# Binder design review: the helix and strand face of CesT

A tyrosine at the end of a helix is the landmark of this site on the Tir chaperone protein (CesT) from Pseudovibrio. Two helices of an 88-residue minibinder meet around it, while a short binder strand pairs with a target strand and the first helix lies across the target's sheet. All structures and effects on binding here are computed, not measured.

Target: MDSNNLNFHHLMKDLMRQYLINEYEENEVYQVDVDGSLSMYFVGNERDYIKLLVRVDREAIHESLSDSSMLKLNLPDQSGHPIIVGQGDDDSVVLWSRIALSGLSLPDLLESVEALGSAASSITAQN

Starting binder: SDNDIWDKAKFRIDANFYKGFLILRAIKELENSDDPDLKKIGKEFKKDAKKLFKFYADNRNDPDKMKEFEEKYEKLKEKYKDDLKKLN

This is the structural model for those sequences.
Amino acid sequence: MDSNNLNFHHLMKDLMRQYLINEYEENEVYQVDVDGSLSMYFVGNERDYIKLLVRVDREAIHESLSDSSMLKLNLPDQSGHPIIVGQGDDDSVVLWSRIALSGLSLPDLLESVEALGSAASSITAQN
Amino acid sequence: SDNDIWDKAKFRIDANFYKGFLILRAIKELENSDDPDLKKIGKEFKKDAKKLFKFYADNRNDPDKMKEFEEKYEKLKEKYKDDLKKLN
């Protein structure tokens, strides 16, 4: 654990203060529910970076998608911060982004959250 | 795995918190507009949003109150819906 990721803690503090929440347990990992149906993890375990992660169970993945077609999400032509697709420990698919904290605003963070959520939605079988 | 990142999250930010995040972006877009009327509306939206955020902060652990939050959120979205369409 990198205890001196001060920019991550500052970003999370600014986020909480927008909601007038001044008392919370500081952590290196936060679970954020997006649209009530998607959970995303905000991870500050790497100095000067925030990572956004979504885990998608293999059973929830659209049956027509191959591993190779999901690898296209790794292509650099996505707007904003790159999205990386990997395989999790339990055969789940993990989509994630690694974002430099320097100069990152809350609206910029939200854009990345929406992009990652959209990518996760694009591979799920439910409409 | 044994230190799975999914198990390390000790503070859950629920979907109602996230709705507030979307409101903050909408307010910023209005306040950044070149149209002075939309800038003024952004400041009004911000005042209304602060009331909603206080309601969230005071009640976030009460499920019945969070249902009230959702209703307040939808009313607030509806109030500014047409102004947000003007941001083209």

That landmark is target Tyr19. Each round alters the parent, the best design so far, and every change is made in the binder.

## Against the target's helices

Round 1 puts tyrosine in place of Lys28, which touches target Pro107. When this change enters the parent, predicted binding improves greatly, and the variant becomes the new parent. Tyr28 meets the same proline, and its ring probably covers that nonpolar surface better than a flexible lysine does.

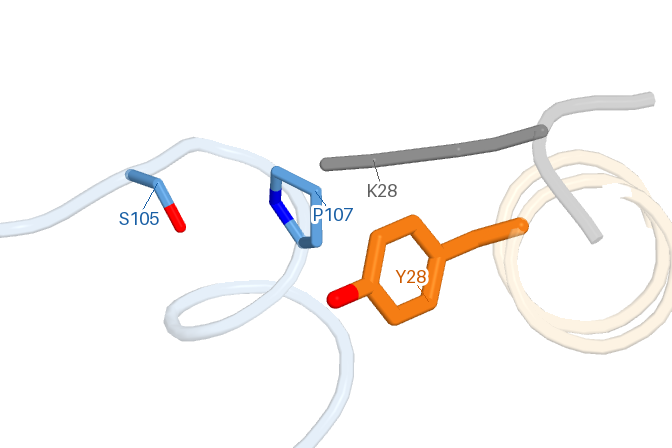
Tyrosine (orange) in place of Lys28 (gray), with target Ser105 and Pro107 in blue. These views use one predicted model apiece and draw its polar contacts as dashes; the discussion ignores those that don't recur across predictions.

Round 2 tries leucine in place of Tyr18, which lies against target Val32, Val34 and Val113. With leucine there, the target is predicted to be engaged far less well, so Tyr18 stays. Leu18 keeps the two strand valines but loses Val113, suggesting that it is too short to span the patch.

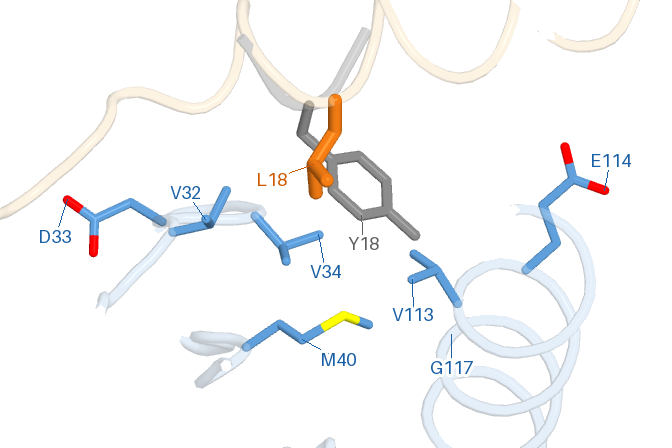
Leucine in place of Tyr18, near target Val32, Val34 and Val113.

Round 3 sets valine in place of Tyr56, a neighbor of target Tyr19 and Ile21. Introducing it sharply lowers predicted affinity, and the change is dropped. Val56 makes no lasting target contact, probably for lack of reach.

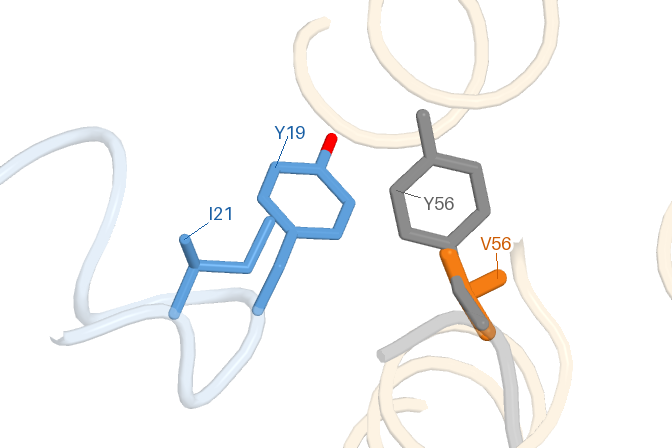
Valine in place of Tyr56, with target Tyr19 and Ile21.

## Along the target's sheet

Round 4 tests histidine in place of Ala15, which touches target Asp33. Relative to the parent, it is expected to bind about the same, and alanine stays. His15 meets the same aspartate, so the extra bulk appears tolerated but idle.

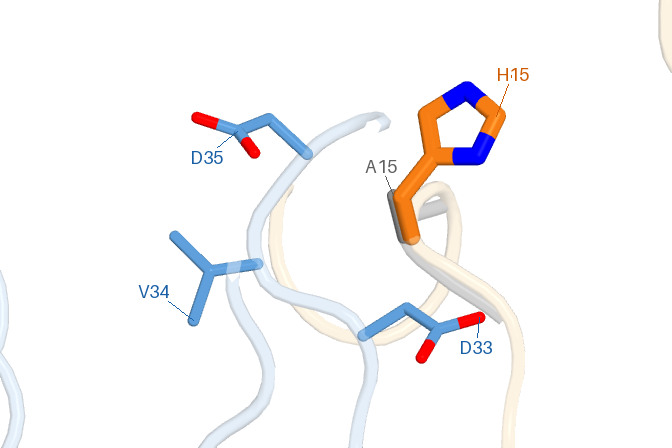
Histidine in place of Ala15, beside target Asp33, Val34 and Asp35.

Round 5 combines lysine in place of Trp6 with leucine in place of Tyr28. The tryptophan rests on target Tyr41, Leu53, Arg55 and Val94, and the tyrosine on target Pro107. As modelled, the variant looks like a far worse binder and is set aside. Lys6 holds only Tyr41 and brings a positive charge near Arg55, while Leu28 still touches Pro107. The lysine is the likelier culprit, though neither change is isolated.

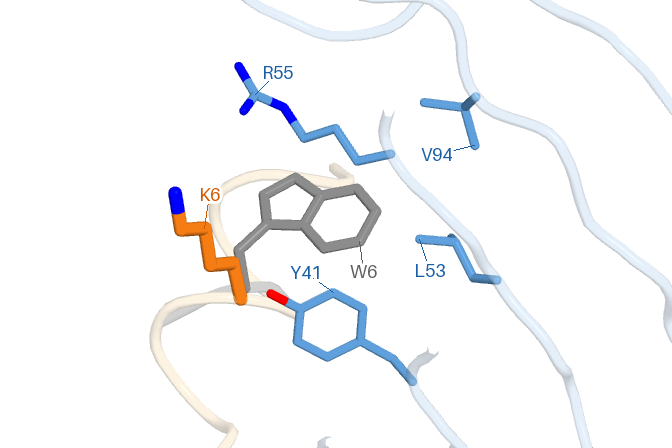
Lysine in place of Trp6, among target Tyr41, Leu53, Arg55 and Val94.

## Around target Tyr19 and Leu110

Round 6 pairs histidine in place of Ala15, next to target Asp33, with tyrosine in place of Ala57, which grazes target Tyr19, Leu20 and Ile21. The computed call is weaker binding, and neither is kept. Tyr57 reaches Ile21, but binder Tyr56 loses both its target partners. Since His15 alone is neutral, crowding by the new ring is a plausible cause.

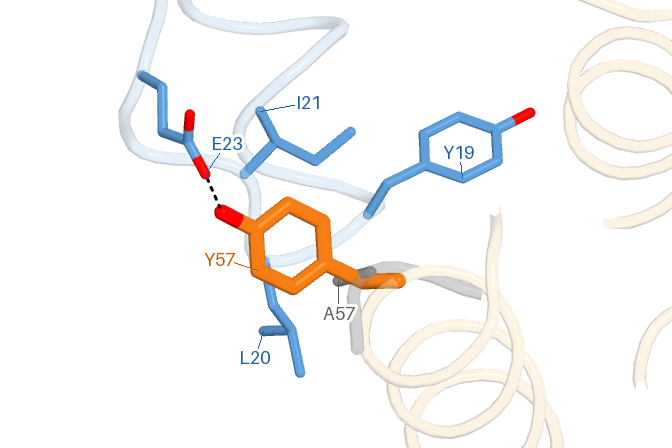
Tyrosine in place of Ala57, near target Tyr19, Leu20 and Ile21.

Round 7 brings tryptophan in place of Leu24, which contacts target Gln18 and Leu110, and methionine in place of Phe53, which contacts target Tyr19. When both are introduced, predicted binding holds steady, and the parent stands. Trp24 keeps only Gln18, Met53 keeps Tyr19, and binder Tyr28 gains a hydrogen bond to Gln18. Gains and losses may cancel.

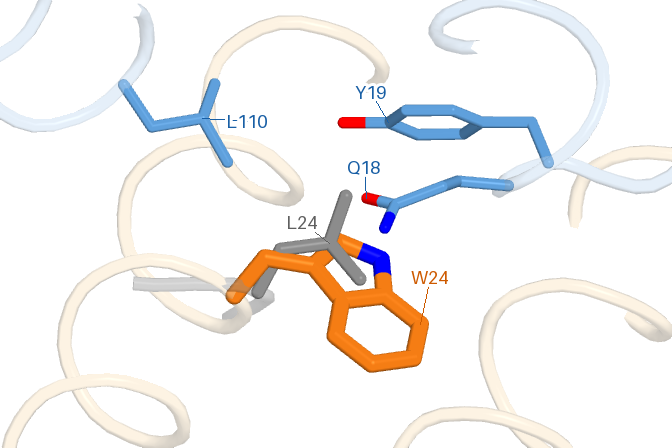
Tryptophan in place of Leu24, with target Gln18, Tyr19 and Leu110.

Round 8 uses asparagine in place of Arg25 and methionine in place of Tyr56. The arginine touches target Leu110 and forms salt bridges with Glu111 and Glu114, while the tyrosine meets target Tyr19 and Ile21. With this pair, modelled engagement is poorer, so both are dropped. Asn25 trades the salt bridges for a hydrogen bond to Glu114, and Met56 loses Ile21. Either loss could matter.

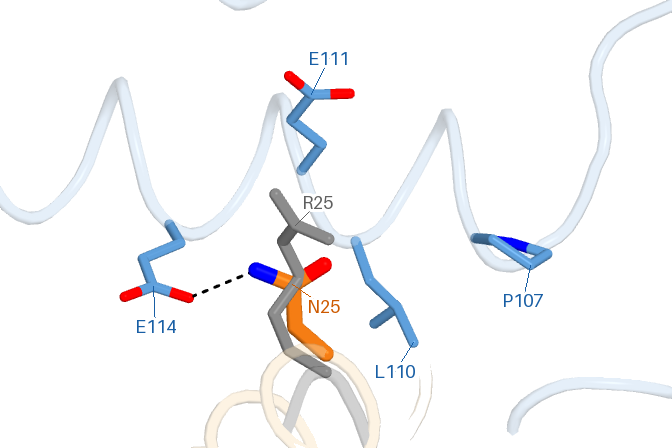
Asparagine in place of Arg25, facing target Leu110, Glu111 and Glu114.

Round 9 puts tryptophan in place of Phe53, beside target Tyr19. Introducing it reduces predicted affinity, and phenylalanine stays. Trp53 still meets Tyr19, but binder Tyr56 parts from that residue and binder Lys54 from target Leu20. The larger ring may unsettle its neighbors.

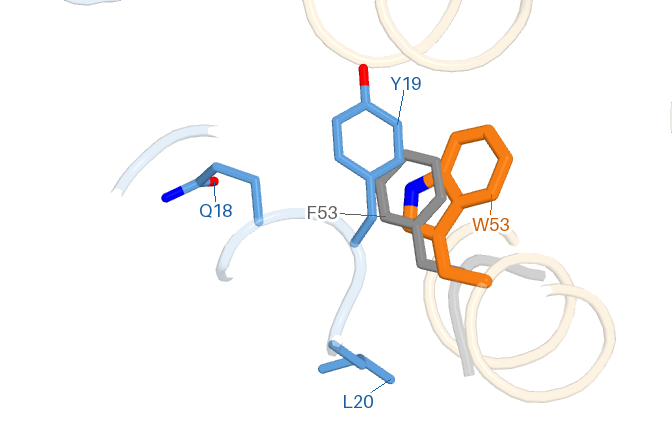
Tryptophan in place of Phe53, with target Gln18, Tyr19 and Leu20.

Round 10 tries valine in place of both Phe53 and Lys54, which touch target Tyr19 and Leu20 respectively. Relative to the parent, the pair is expected to bind worse and is not kept. Val53 retains Tyr19, Val54 only brushes Leu20, and binder Tyr56 loses target Ile21. The fit may loosen, and valine's branched side chain also tends to suit helices poorly.

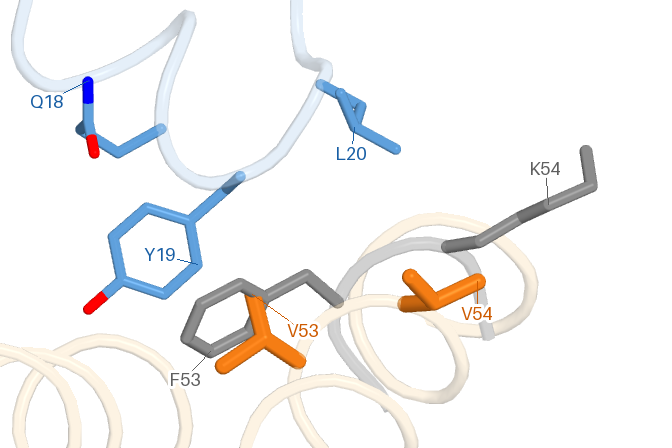
Valine in place of Phe53 and Lys54, near target Gln18, Tyr19 and Leu20.

Round 11 tests tyrosine in place of Arg25, the partner of target Leu110, Glu111 and Glu114. In the prediction, this variant looks neither better nor worse, so arginine remains. Tyr25 lies against the same residues without salt bridges, which suggests that surface contact can stand in for charge here.

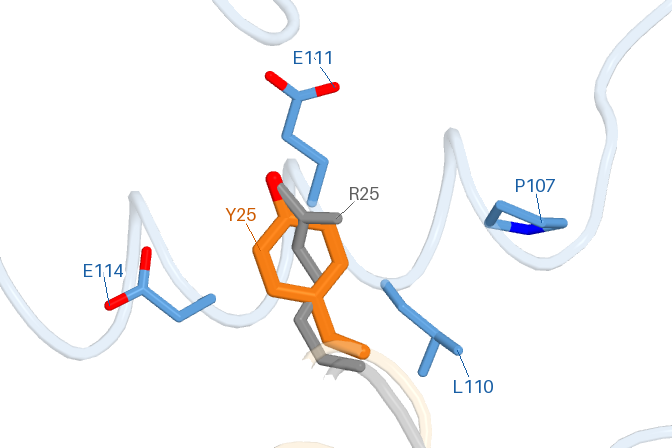
Tyrosine in place of Arg25, facing target Leu110, Glu111 and Glu114.

Round 12 takes valine in place of Phe53 alone, at the contact with target Tyr19. The computed call is worse binding, and the parent stands. Val53 touches target Tyr19 and Leu20, but binder Lys54 loses Leu20 and binder Tyr56 loses target Ile21. Given the tryptophan result, position 53 seems to need a shape that keeps its neighbors seated.

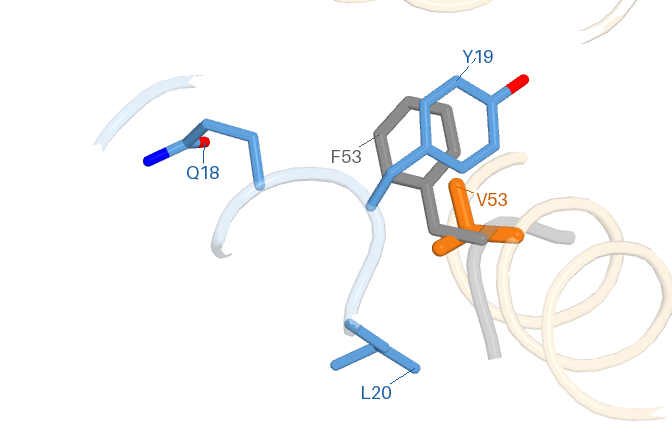
Valine in place of Phe53, beside target Gln18, Tyr19 and Leu20.

Round 13 sets alanine in place of Tyr56, whose ring meets target Tyr19 and Ile21. When it enters the parent, predicted binding declines steeply, and Tyr56 is retained. Like valine, alanine has no stable contact here, strengthening the inference that this position needs reach.

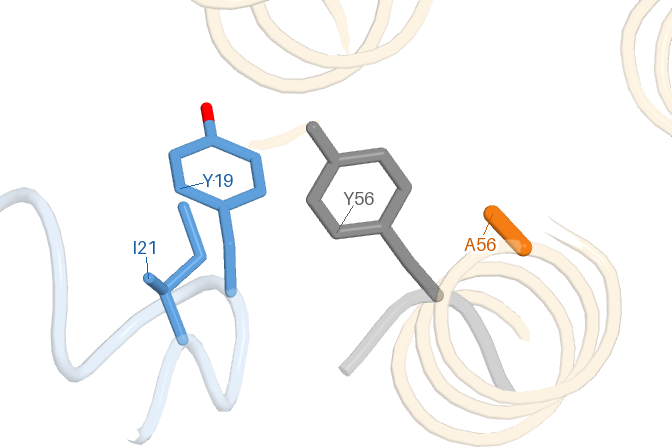
Alanine in place of Tyr56, with target Tyr19 and Ile21.

## The paired strand and the flanks of the site

Round 14 puts tryptophan in place of Ile13, which touches target Val32 and makes backbone hydrogen bonds with target Gln31 and Asp33. With tryptophan there, the target is predicted to be engaged better, and this variant becomes the parent. Trp13 preserves those interactions and adds target Met16, although binder Phe17 loses target Leu15 and Met16. The broad ring probably fills the nonpolar space beside the strand more fully.

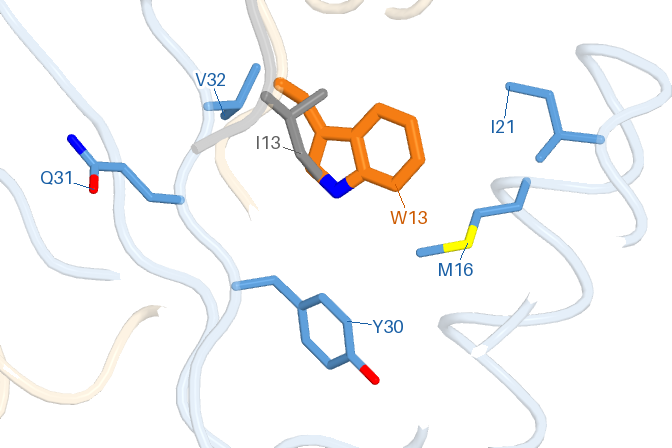
Tryptophan in place of Ile13, among target Met16, Ile21, Gln31 and Val32.

Round 15 tries tyrosine in place of Asp14, a loop residue in marginal contact with target Val32 and Asp33. Introducing it greatly decreases predicted affinity, and aspartate stays. The variant cannot be placed reliably on the target, so contacts offer no explanation. Aspartate often caps the start of a helix, and it may do so here for the binder's second helix.

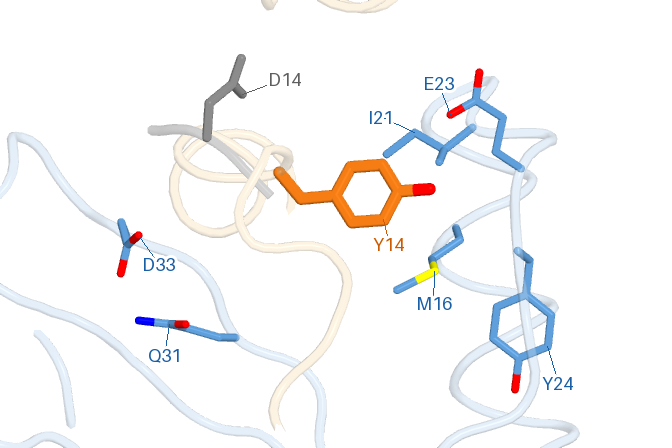
Tyrosine in place of Asp14, with target Met16, Tyr24, Gln31 and Asp33.

Round 16 joins aspartate in place of Arg25 with leucine in place of Ala57. In this parent, the arginine contacts target Leu110 and Glu111 and pairs with Glu114, while the alanine skims target Tyr19 and Ile21. Relative to the parent, the variant is expected to bind about equally and is not adopted. Asp25 puts a negative charge near Glu114, and Leu57 settles against target Leu20 and Ile21. Added nonpolar contact may offset repulsion, but the effects are not separated.

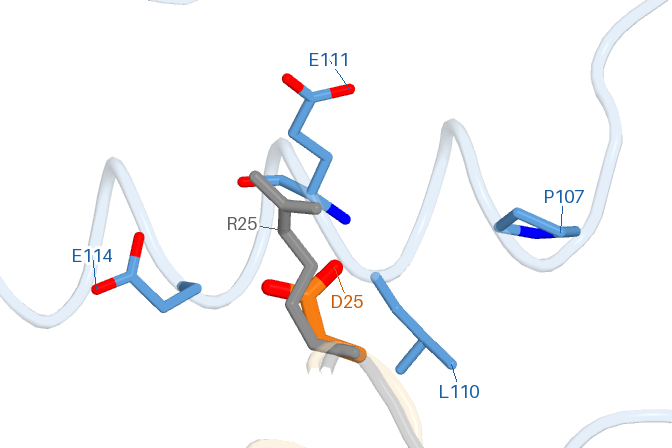
Aspartate in place of Arg25, facing target Leu110, Glu111 and Glu114.

Round 17 combines phenylalanine in place of Asp2 with asparagine in place of Phe11. Asp2 has no consistent target partner, whereas Phe11 touches target Glu25 and Tyr30 and pairs through its backbone with Gln31. As modelled, the variant looks like a better binder, and both changes are kept. Phe2 lies on target Leu53, Val94 and Trp96, while Asn11 exchanges the old contacts for a hydrogen bond to Glu25. Covering more of the nonpolar sheet plausibly helps, but neither change can be credited alone.

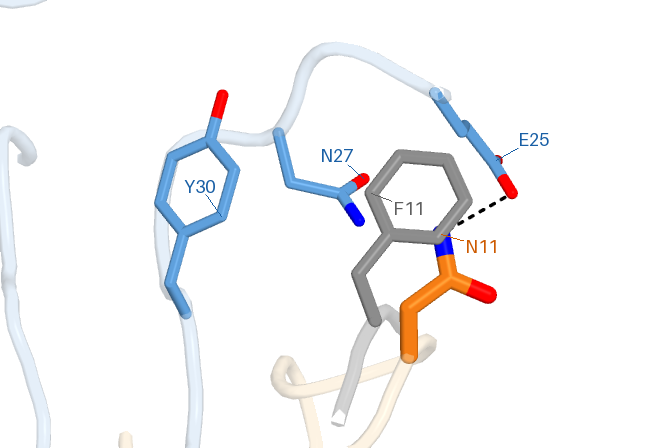
Asparagine in place of Phe11, near target Glu25, Asn27 and Tyr30.

## The whole interface

The best design overall carries Phe2, Asn11, Trp13 and Tyr28, and is predicted to bind far better than the start.

Final binder: SFNDIWDKAKNRWDANFYKGFLILRAIYELENSDDPDLKKIGKEFKKDAKKLFKFYADNRNDPDKMKEFEEKYEKLKEKYKDDLKKLN

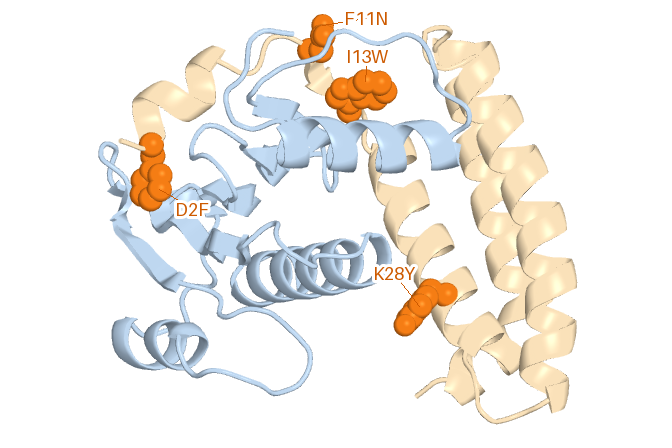
The final complex, with the target pale blue, the binder pale orange and side chains that differ from the start as orange spheres.

The predictions favor large aromatic side chains on this target's nonpolar patches: binder Tyr28 on target Pro107, Tyr18 across target Val32, Val34 and Val113, and Tyr56 against target Tyr19 and Ile21. Binder Phe17, Phe21 and Phe53 complete the cluster around that tyrosine. The strand does better with Trp13 beside target Met16, its backbone still paired. On the sheet, binder Trp6 and Phe2 appear favored, though both are tested only alongside another change.

Binder positions 15 and 25 look tolerant, and the salt bridges at 25 seem replaceable. The predictions argue against shortening 18 or 56, valine or tryptophan at 53, and tyrosine at 14. Less directly, they discourage a bulky ring at 57 and a positive charge at 6, next to target Arg55.